Interviewer: The target is the ubiquitin 3 binding protein But2 C-terminal domain-containing protein from Sphaerobolus stellatus.

Target sequence: MHFQLSTILSLSILAVSTMASPQFLPGPGVTLSFADGTTEHFPFDTCIPSAEDGLGSTVTFATFSEAVICTLFNQADCDGTVSVPVPFPPIVPVPNPFVAGFIVNSATCSSV

Starting binder: SNKIYIKYYKQGIEELNLPEQTKEDLIKLIEKILEEGLTIEEIIEEYRKILEKAGDMELFEKIKKNIEALQ

The two are predicted to dock like this:
């Protein structure tokens, strides 16, 4: 084992901070991977707009630069019926994050 | 707590067409990441090992691209 792993393990005392220090070029927010293979990045505290077939069926993965709480909406423009708040961890790609008991057409996510 | 994150991660995994053992491996990986903290490179390598064993390198490349988009 290399000595550099010991330096990384010293950060285990601050394990939360190792998950919180990614290097983003588009800045803090949510990166969505869509079923068609494209990706899009959205800042926190903005309305993530509907995809043509809805977010629940078109978003396959999401990654979040920080831990978040998201609200999911059944209409475009963050309107209509809302989910209970849904928490997601930072960094780890979350499969199918926008599946709810209704068709999700928009979402907002805020850092916690 | 980490348990609530794992709950919603499992819900999303149900929509993937993967062997049950692979889904279990992915759940164990998120538990490890949340409990121990791994570097981005370590996270990508762990996904590679799991999905290469499952024979789904197309999914691995999508996941890698998604993680790299945050950097």
């Amino acid at each position: 084992m290399h000595f550099q792993l010991s330096t990384i393990l010293s950060l285990s005392i601050l394990a939360v901070s190792t998950m919180a220090s990614p290097q983003f070029l588009p800045g803090p927010g949510v990166t969505l991977s869509f079923a068609d293979g494209t990706t899009e990045h959205f800042p926190f505290d903005t309305c993530i707009p509907s995809a043509e077939d809805g977010l629940g069926s078109t978003v396959t993965f999401a990654t979040f630069s920080e831990a978040v709480i998201c609200t999911l909406f059944n209409q475009a423009d963050c309107d209509g019926t809302v989910s209970v708040p849904v928490p997601f961890p930072p960094i780890v790609p979350v499969p199918n994050p926008f599946v709810a008991g209704f068709i999700v057409n928009s979402a907002t996510c805020s850092s916690v | 707590s980490n348990k609530i994150y794992i709950k919603y991660y499992k819900q999303g995994i149900e929509e993937l067409n993967l062997p049950e053992q692979t889904k279990e491996d992915l759940i164990k990986l998120i538990e490890k990441i949340l409990e121990e903290g791994l570097t981005i490179e370590e996270i990508i390598e762990e996904y590679r090992k799991i999905l290469e064993k499952a024979g789904d390198m197309e999914l691995f490349e999508k996941i890698k691209k998604n993680i790299e988009a945050l950097q």

Designer: Every structure and outcome here is a computer prediction, not a measurement.

Interviewer: The first trial makes E58K and N66L. Binder Glu58 has no steady contact, while Asn66 hydrogen-bonds to target Ser33 and Thr63. Weaker binding, or stronger?

Designer: Stronger, the predictions say, so this becomes the reference, the design to beat. Leu66 rests against target Ser33, Phe61, Thr63 and Pro93, while Lys58 makes no steady contact. A nonpolar side chain probably suits that patch, though the changes aren't separated.

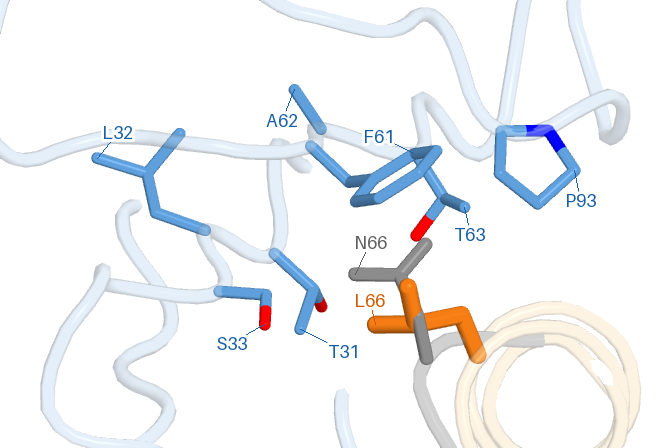
N66L near target Ser33, Phe61, Thr63 and Pro93, with the old side chain gray, the new orange and the target blue. Only one of the repeated predictions is pictured each time, with dashes for its possible hydrogen bonds; the description keeps to bonds found in a majority of the models.

Interviewer: Next come Y5S and L59E. Binder Tyr5 covers target Pro87, Phe88 and Pro89; Leu59 meets target Phe61. Does binding become more favourable?

Designer: Predicted favourability drops sharply, and no reliable complex emerges. Both changes remove nonpolar surface, a plausible cause.

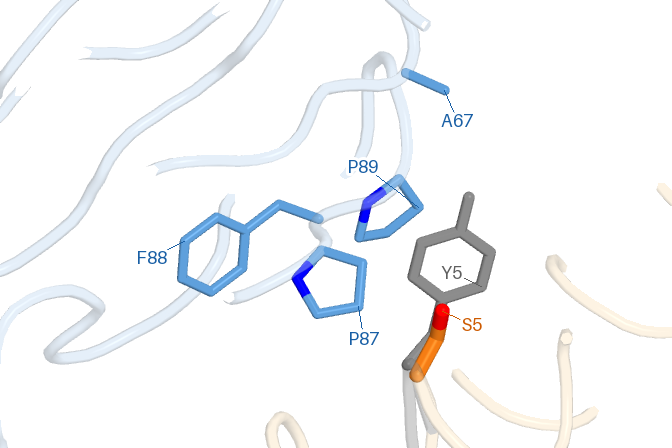
Y5S overlaid on the reference pose, near target Pro87, Phe88 and Pro89.

Interviewer: Say we make L16I and L59V. Both binder leucines touch target Phe61, and Leu16 also reaches target Pro95. Gain or loss?

Designer: A large predicted loss, with the binder's placement uncertain. Both replacements branch nearer the backbone, so shape may matter as well as greasiness.

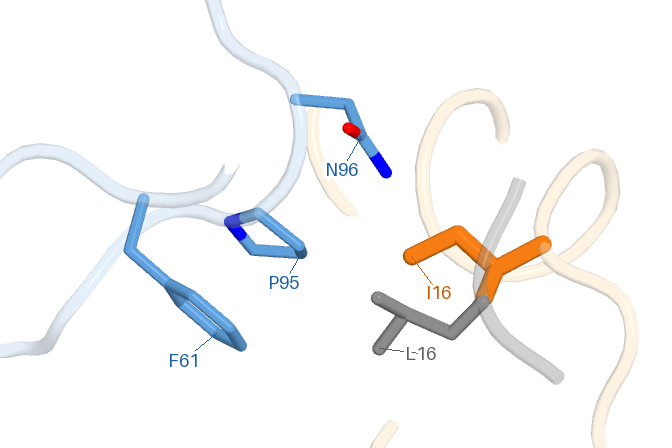
L16I overlaid on the reference pose, near target Phe61 and Pro95.

Interviewer: Binder Tyr8 lies against target Val86 and Pro87, and Leu66 fills its patch by target Phe61. Is Y8F with L66F an upgrade?

Designer: No, a steep modelled downgrade, without a dependable arrangement. The ring at 66 may be too bulky, or the lost hydroxyl may matter.

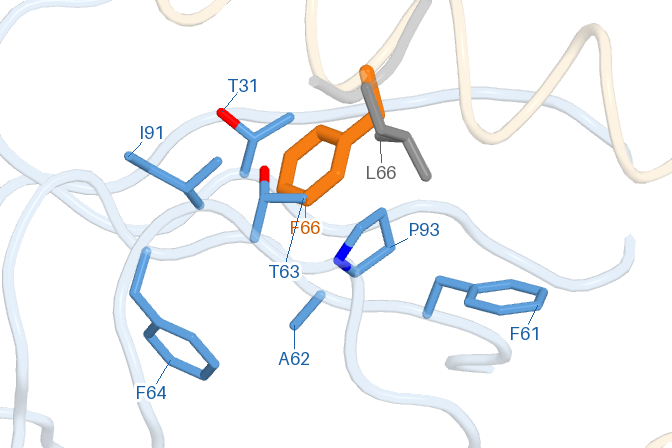
L66F overlaid on the reference pose, near target Phe61, Thr63 and Pro93.

Interviewer: Binder Tyr9 touches target Pro95, and Ile30 target Val92. Are Y9H and I30W beneficial?

Designer: They are predicted to be very detrimental, leaving the docking unresolved. Histidine offers less nonpolar surface, and tryptophan may crowd the interface.

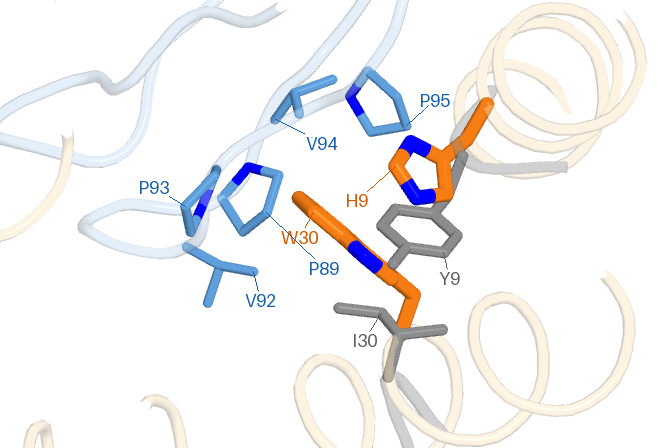
Y9H and I30W near target Val92 and Pro95.

Interviewer: What about Y47F and K62M? Binder Tyr47 contacts target Pro93; Lys62 hydrogen-bonds to target Ser33 and Thr60 and leans on Phe61. Weaker or stronger?

Designer: Much weaker, most likely, with no convincing fit. Each change deletes a hydrogen-bonding group, which might explain it.

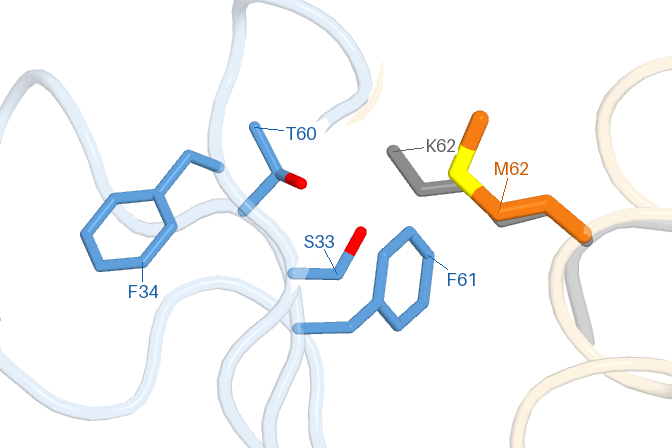
K62M overlaid on the reference pose, near target Ser33, Thr60 and Phe61.

Interviewer: Binder Tyr8 meets target Val86 and Pro87, and Gly12's backbone hydrogen-bonds to target Asn96. How do Y8H and G12S affect favourability?

Designer: Computed favourability falls a long way, and the complex is uncertain. Glycine may permit a close approach that serine obstructs, or histidine may cover the nonpolar pair poorly.

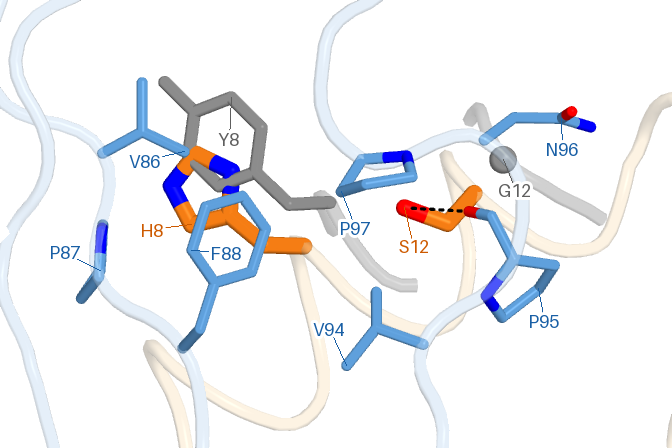
Y8H and G12S near target Val86, Pro87 and Asn96.

Interviewer: Now Y5R, L59A and K62R. Binder Tyr5 covers target Pro87 to Pro89, while Leu59 and Lys62 share target Phe61. Gain or loss?

Designer: A heavy predicted loss, with no trustworthy placement. Removing the ring and shortening the leucine probably weakens two separate patches.

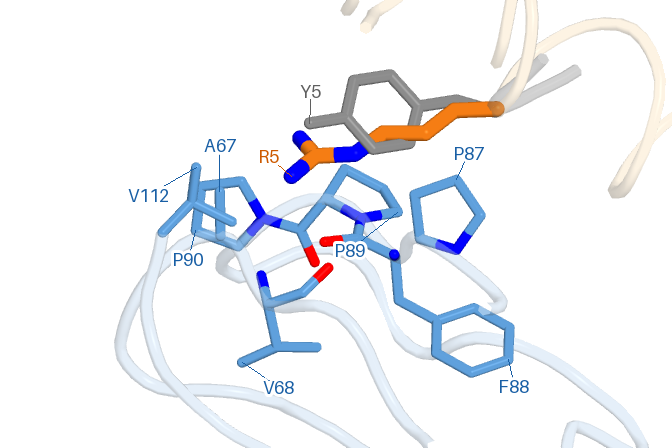
Y5R overlaid on the reference pose, near target Pro87, Phe88 and Pro89.

Interviewer: Binder Glu15 touches target Asn96, and Ile33 target Val92. Are E15S and I33S an upgrade?

Designer: No, a major predicted downgrade, and the binder isn't reliably positioned. Serine may be too short to replace either contact.

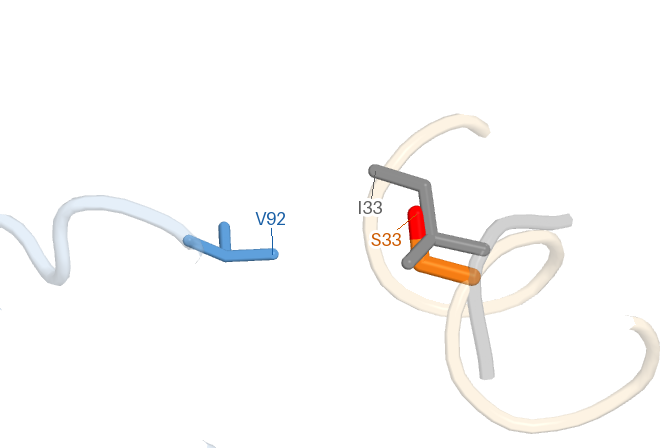
I33S overlaid on the reference pose, near target Val92.

Interviewer: Consider I13L, K62Q and L70F. Binder Ile13 touches target Pro95; Lys62, target Ser33, Thr60 and Phe61; and Leu70, target Thr63, Ser65 and Ile91. Beneficial?

Designer: Yes, greatly, by prediction, and all three enter the reference. Leu13 keeps its contact, and Gln62 only grazes the target. Phe70, in the binder's tail, spreads across target Gly29, Val30, Thr31, His41, Thr63, Phe64 and Ser65. That broad coverage of the strands probably helps, though it isn't isolated.

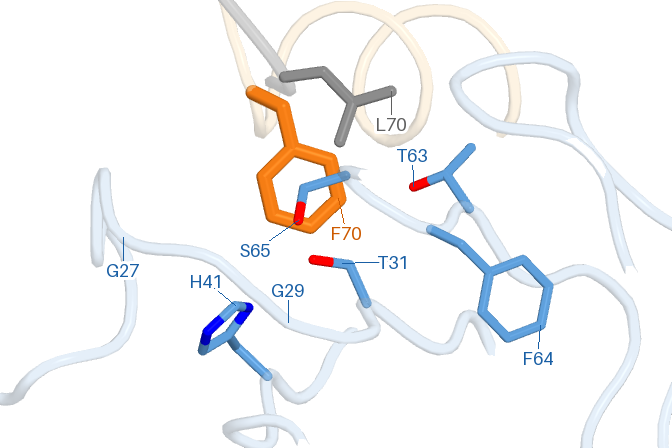
L70F near target Gly29, Thr31, His41 and Thr63.

Interviewer: Then L16E and I30F. Binder Leu16 touches target Phe61 and Pro95, and Ile30 target Val92. Weaker or stronger?

Designer: Stronger, most likely, and the reference takes both. Glu16 keeps target Phe61 and hydrogen-bonds to target Asn96. Phe30 spans target Val92 and Pro89, and binder Leu34 now reaches that proline too. These additions apparently outweigh lost contacts, including binder Tyr47's with target Pro93.

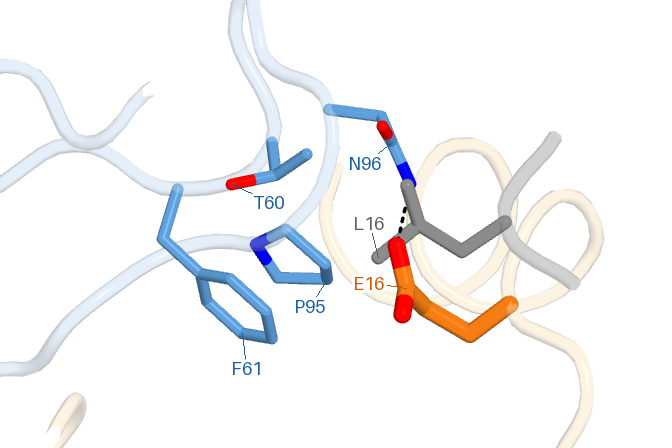
L16E near target Phe61, Pro95 and Asn96.

Interviewer: Binder Tyr5 covers target Pro87 to Pro89, Glu15 meets target Asn96, and Leu59 target Phe61. What do Y5F, E15K and L59E do to favourability?

Designer: It plunges in the prediction. Yet all three keep their partners, and Lys15 adds target Val99. Binder Glu16, Ala69 and Phe70 each lose a contact. Charge beside target Phe61 may be costly, but the contacts don't explain so large a drop.

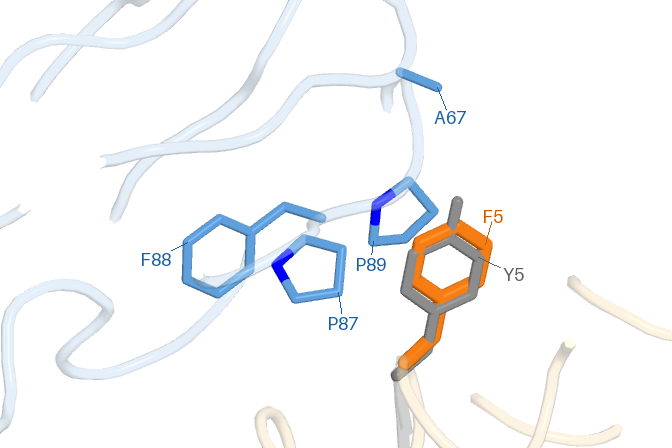
Y5F near target Pro87, Phe88 and Pro89.

Interviewer: Say we revert with Q62K and F70L. Binder Gln62 now hydrogen-bonds to target Ser33, and Phe70 spans the strands. Gain or loss?

Designer: A predicted loss. Lys62 touches target Phe61 instead. Leu70 regains target Ile91 but gives up Gly29, Val30, Thr31 and His41, suggesting that the ring's reach is useful.

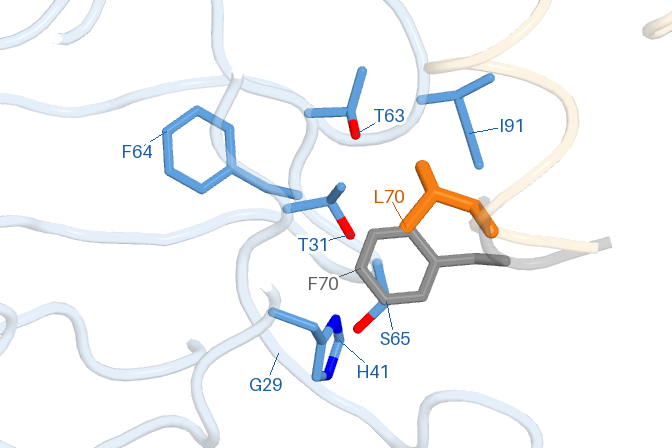
F70L near target Gly29, Thr31, His41 and Ile91.

Interviewer: Is Y9L with E15K and F70L an upgrade? Binder Tyr9 touches target Val94 and Pro95, Glu15 target Asn96, and Phe70 the strands.

Designer: No, a large computed downgrade, and the binder shifts. Leu9 loses target Pro95, Leu70 covers less, and Lys15 again adds target Val99. Two smaller side chains may seat the binder less securely.

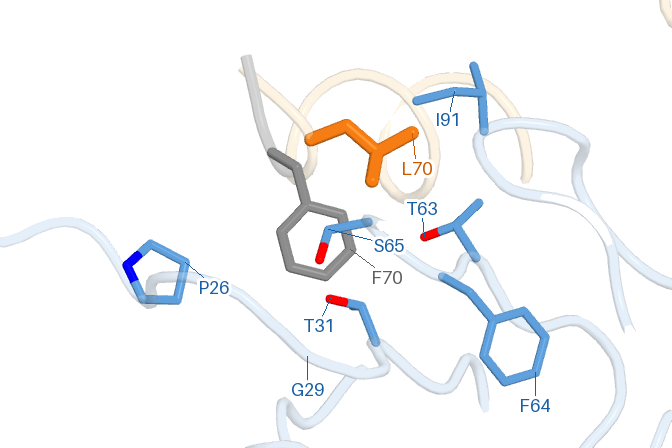
F70L near target Thr63, Ser65 and Ile91.

Interviewer: Are L13I, Q21E and L66N beneficial? Binder Leu13 touches target Pro95, Gln21 has no steady partner, and Leu66 meets target Thr31, Ser33, Phe61, Thr63 and Pro93.

Designer: They are strongly detrimental in the model. Ile13 keeps its contact and Glu21 makes no steady one. Asn66 hydrogen-bonds to target Ser33 and touches Phe61 but loses the rest. As in the first trial, filling this patch seems worth more than hydrogen-bonding to it.

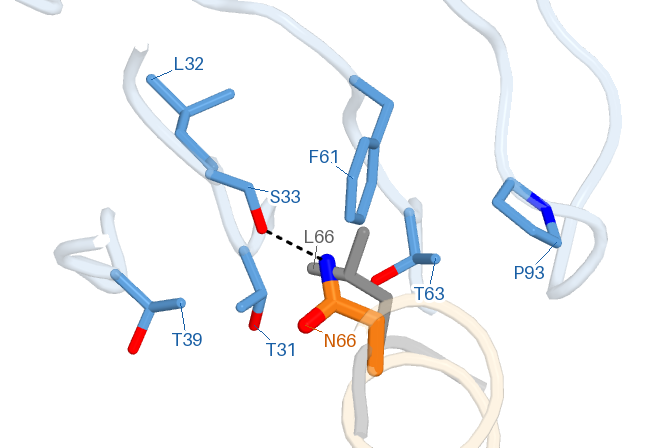
L66N near target Ser33, Phe61, Thr63 and Pro93.

Interviewer: Take Y9R, I33R and I67M. Binder Tyr9 meets target Val94 and Pro95, Ile33 target Val92, and Ile67 target Pro93. Weaker or stronger?

Designer: Far weaker, most likely, with no credible complex. This nonpolar loop probably offers little to compensate for burying arginine's charge.

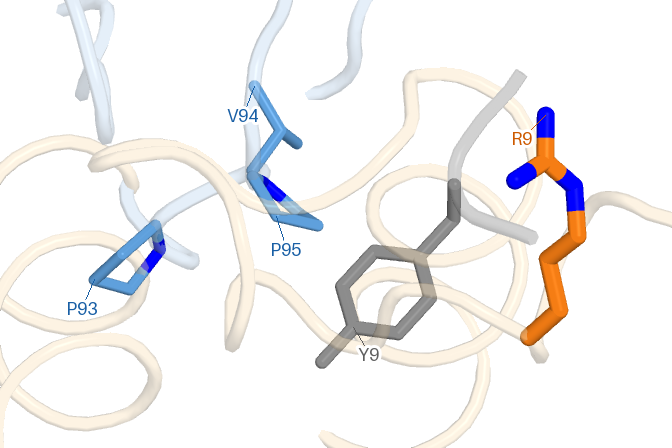
Y9R overlaid on the reference pose, near target Val94 and Pro95.

Interviewer: And Y5K with Y47I? Binder Tyr5 covers target Pro87 to Pro89, while Tyr47 just brushes target Val92 and Pro93. How does favourability respond?

Designer: It is predicted to fall steeply, leaving the placement doubtful. Lysine lacks a flat face for the prolines, and losing Tyr47 could disturb the binder's own fold.

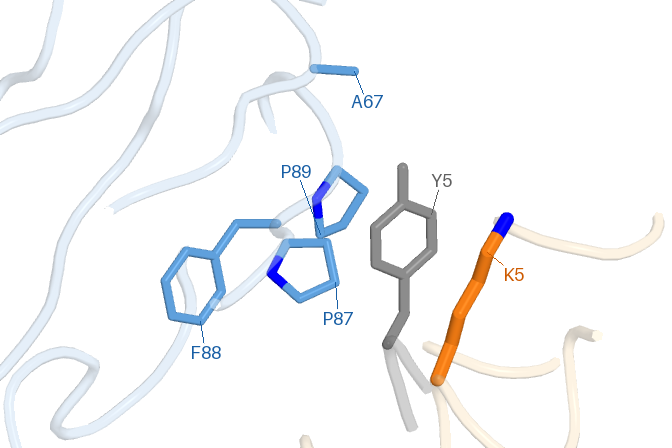
Y5K overlaid on the reference pose, near target Pro87, Phe88 and Pro89.

Interviewer: Which design is best overall?

Designer: The reference carrying I13L, L16E, I30F, E58K, K62Q, N66L and L70F. It is predicted to bind far better than the start, with a confidently modelled interface.

Its sequence: SNKIYIKYYKQGLEEENLPEQTKEDLIKLFEKILEEGLTIEEIIEEYRKILEKAGDMKLFEQIKKLIEAFQ

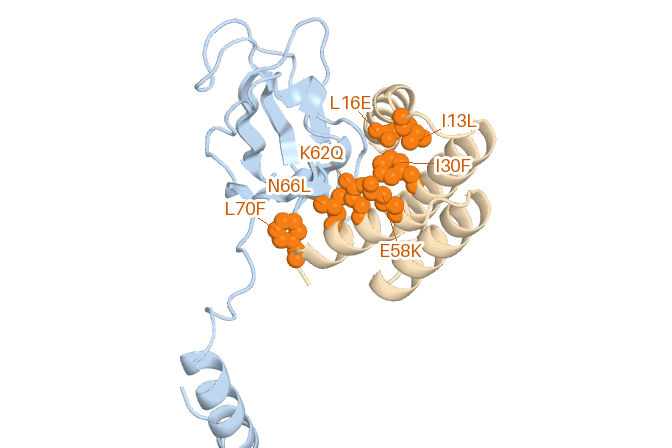
The final complex, target pale blue and binder pale orange, with changed side chains as orange spheres.

Interviewer: What does this target want from a binder?

Designer: The predictions favor nonpolar coverage of two regions. Along the target's proline-rich stretch, Val86 to Pro95, they favor binder tyrosines at 5, 8 and 9, with Leu13, Phe30, Ile33 and Ile67. Around target Thr31, Phe61 and Thr63, they favor binder Leu59, Ile63, a medium-sized leucine at 66 and a broad ring at 70. Hydrogen bonds complete the fit: binder Gly12's backbone and Glu16 to target Asn96, and binder Gln62 to target Ser33.

They disfavor shrinking the nonpolar anchors or making them polar, although position 16 accepts a glutamate that finds a partner. Extra bulk and conservative swaps aren't automatically safe either. Since every trial combines changes, these preferences for individual positions remain inferences.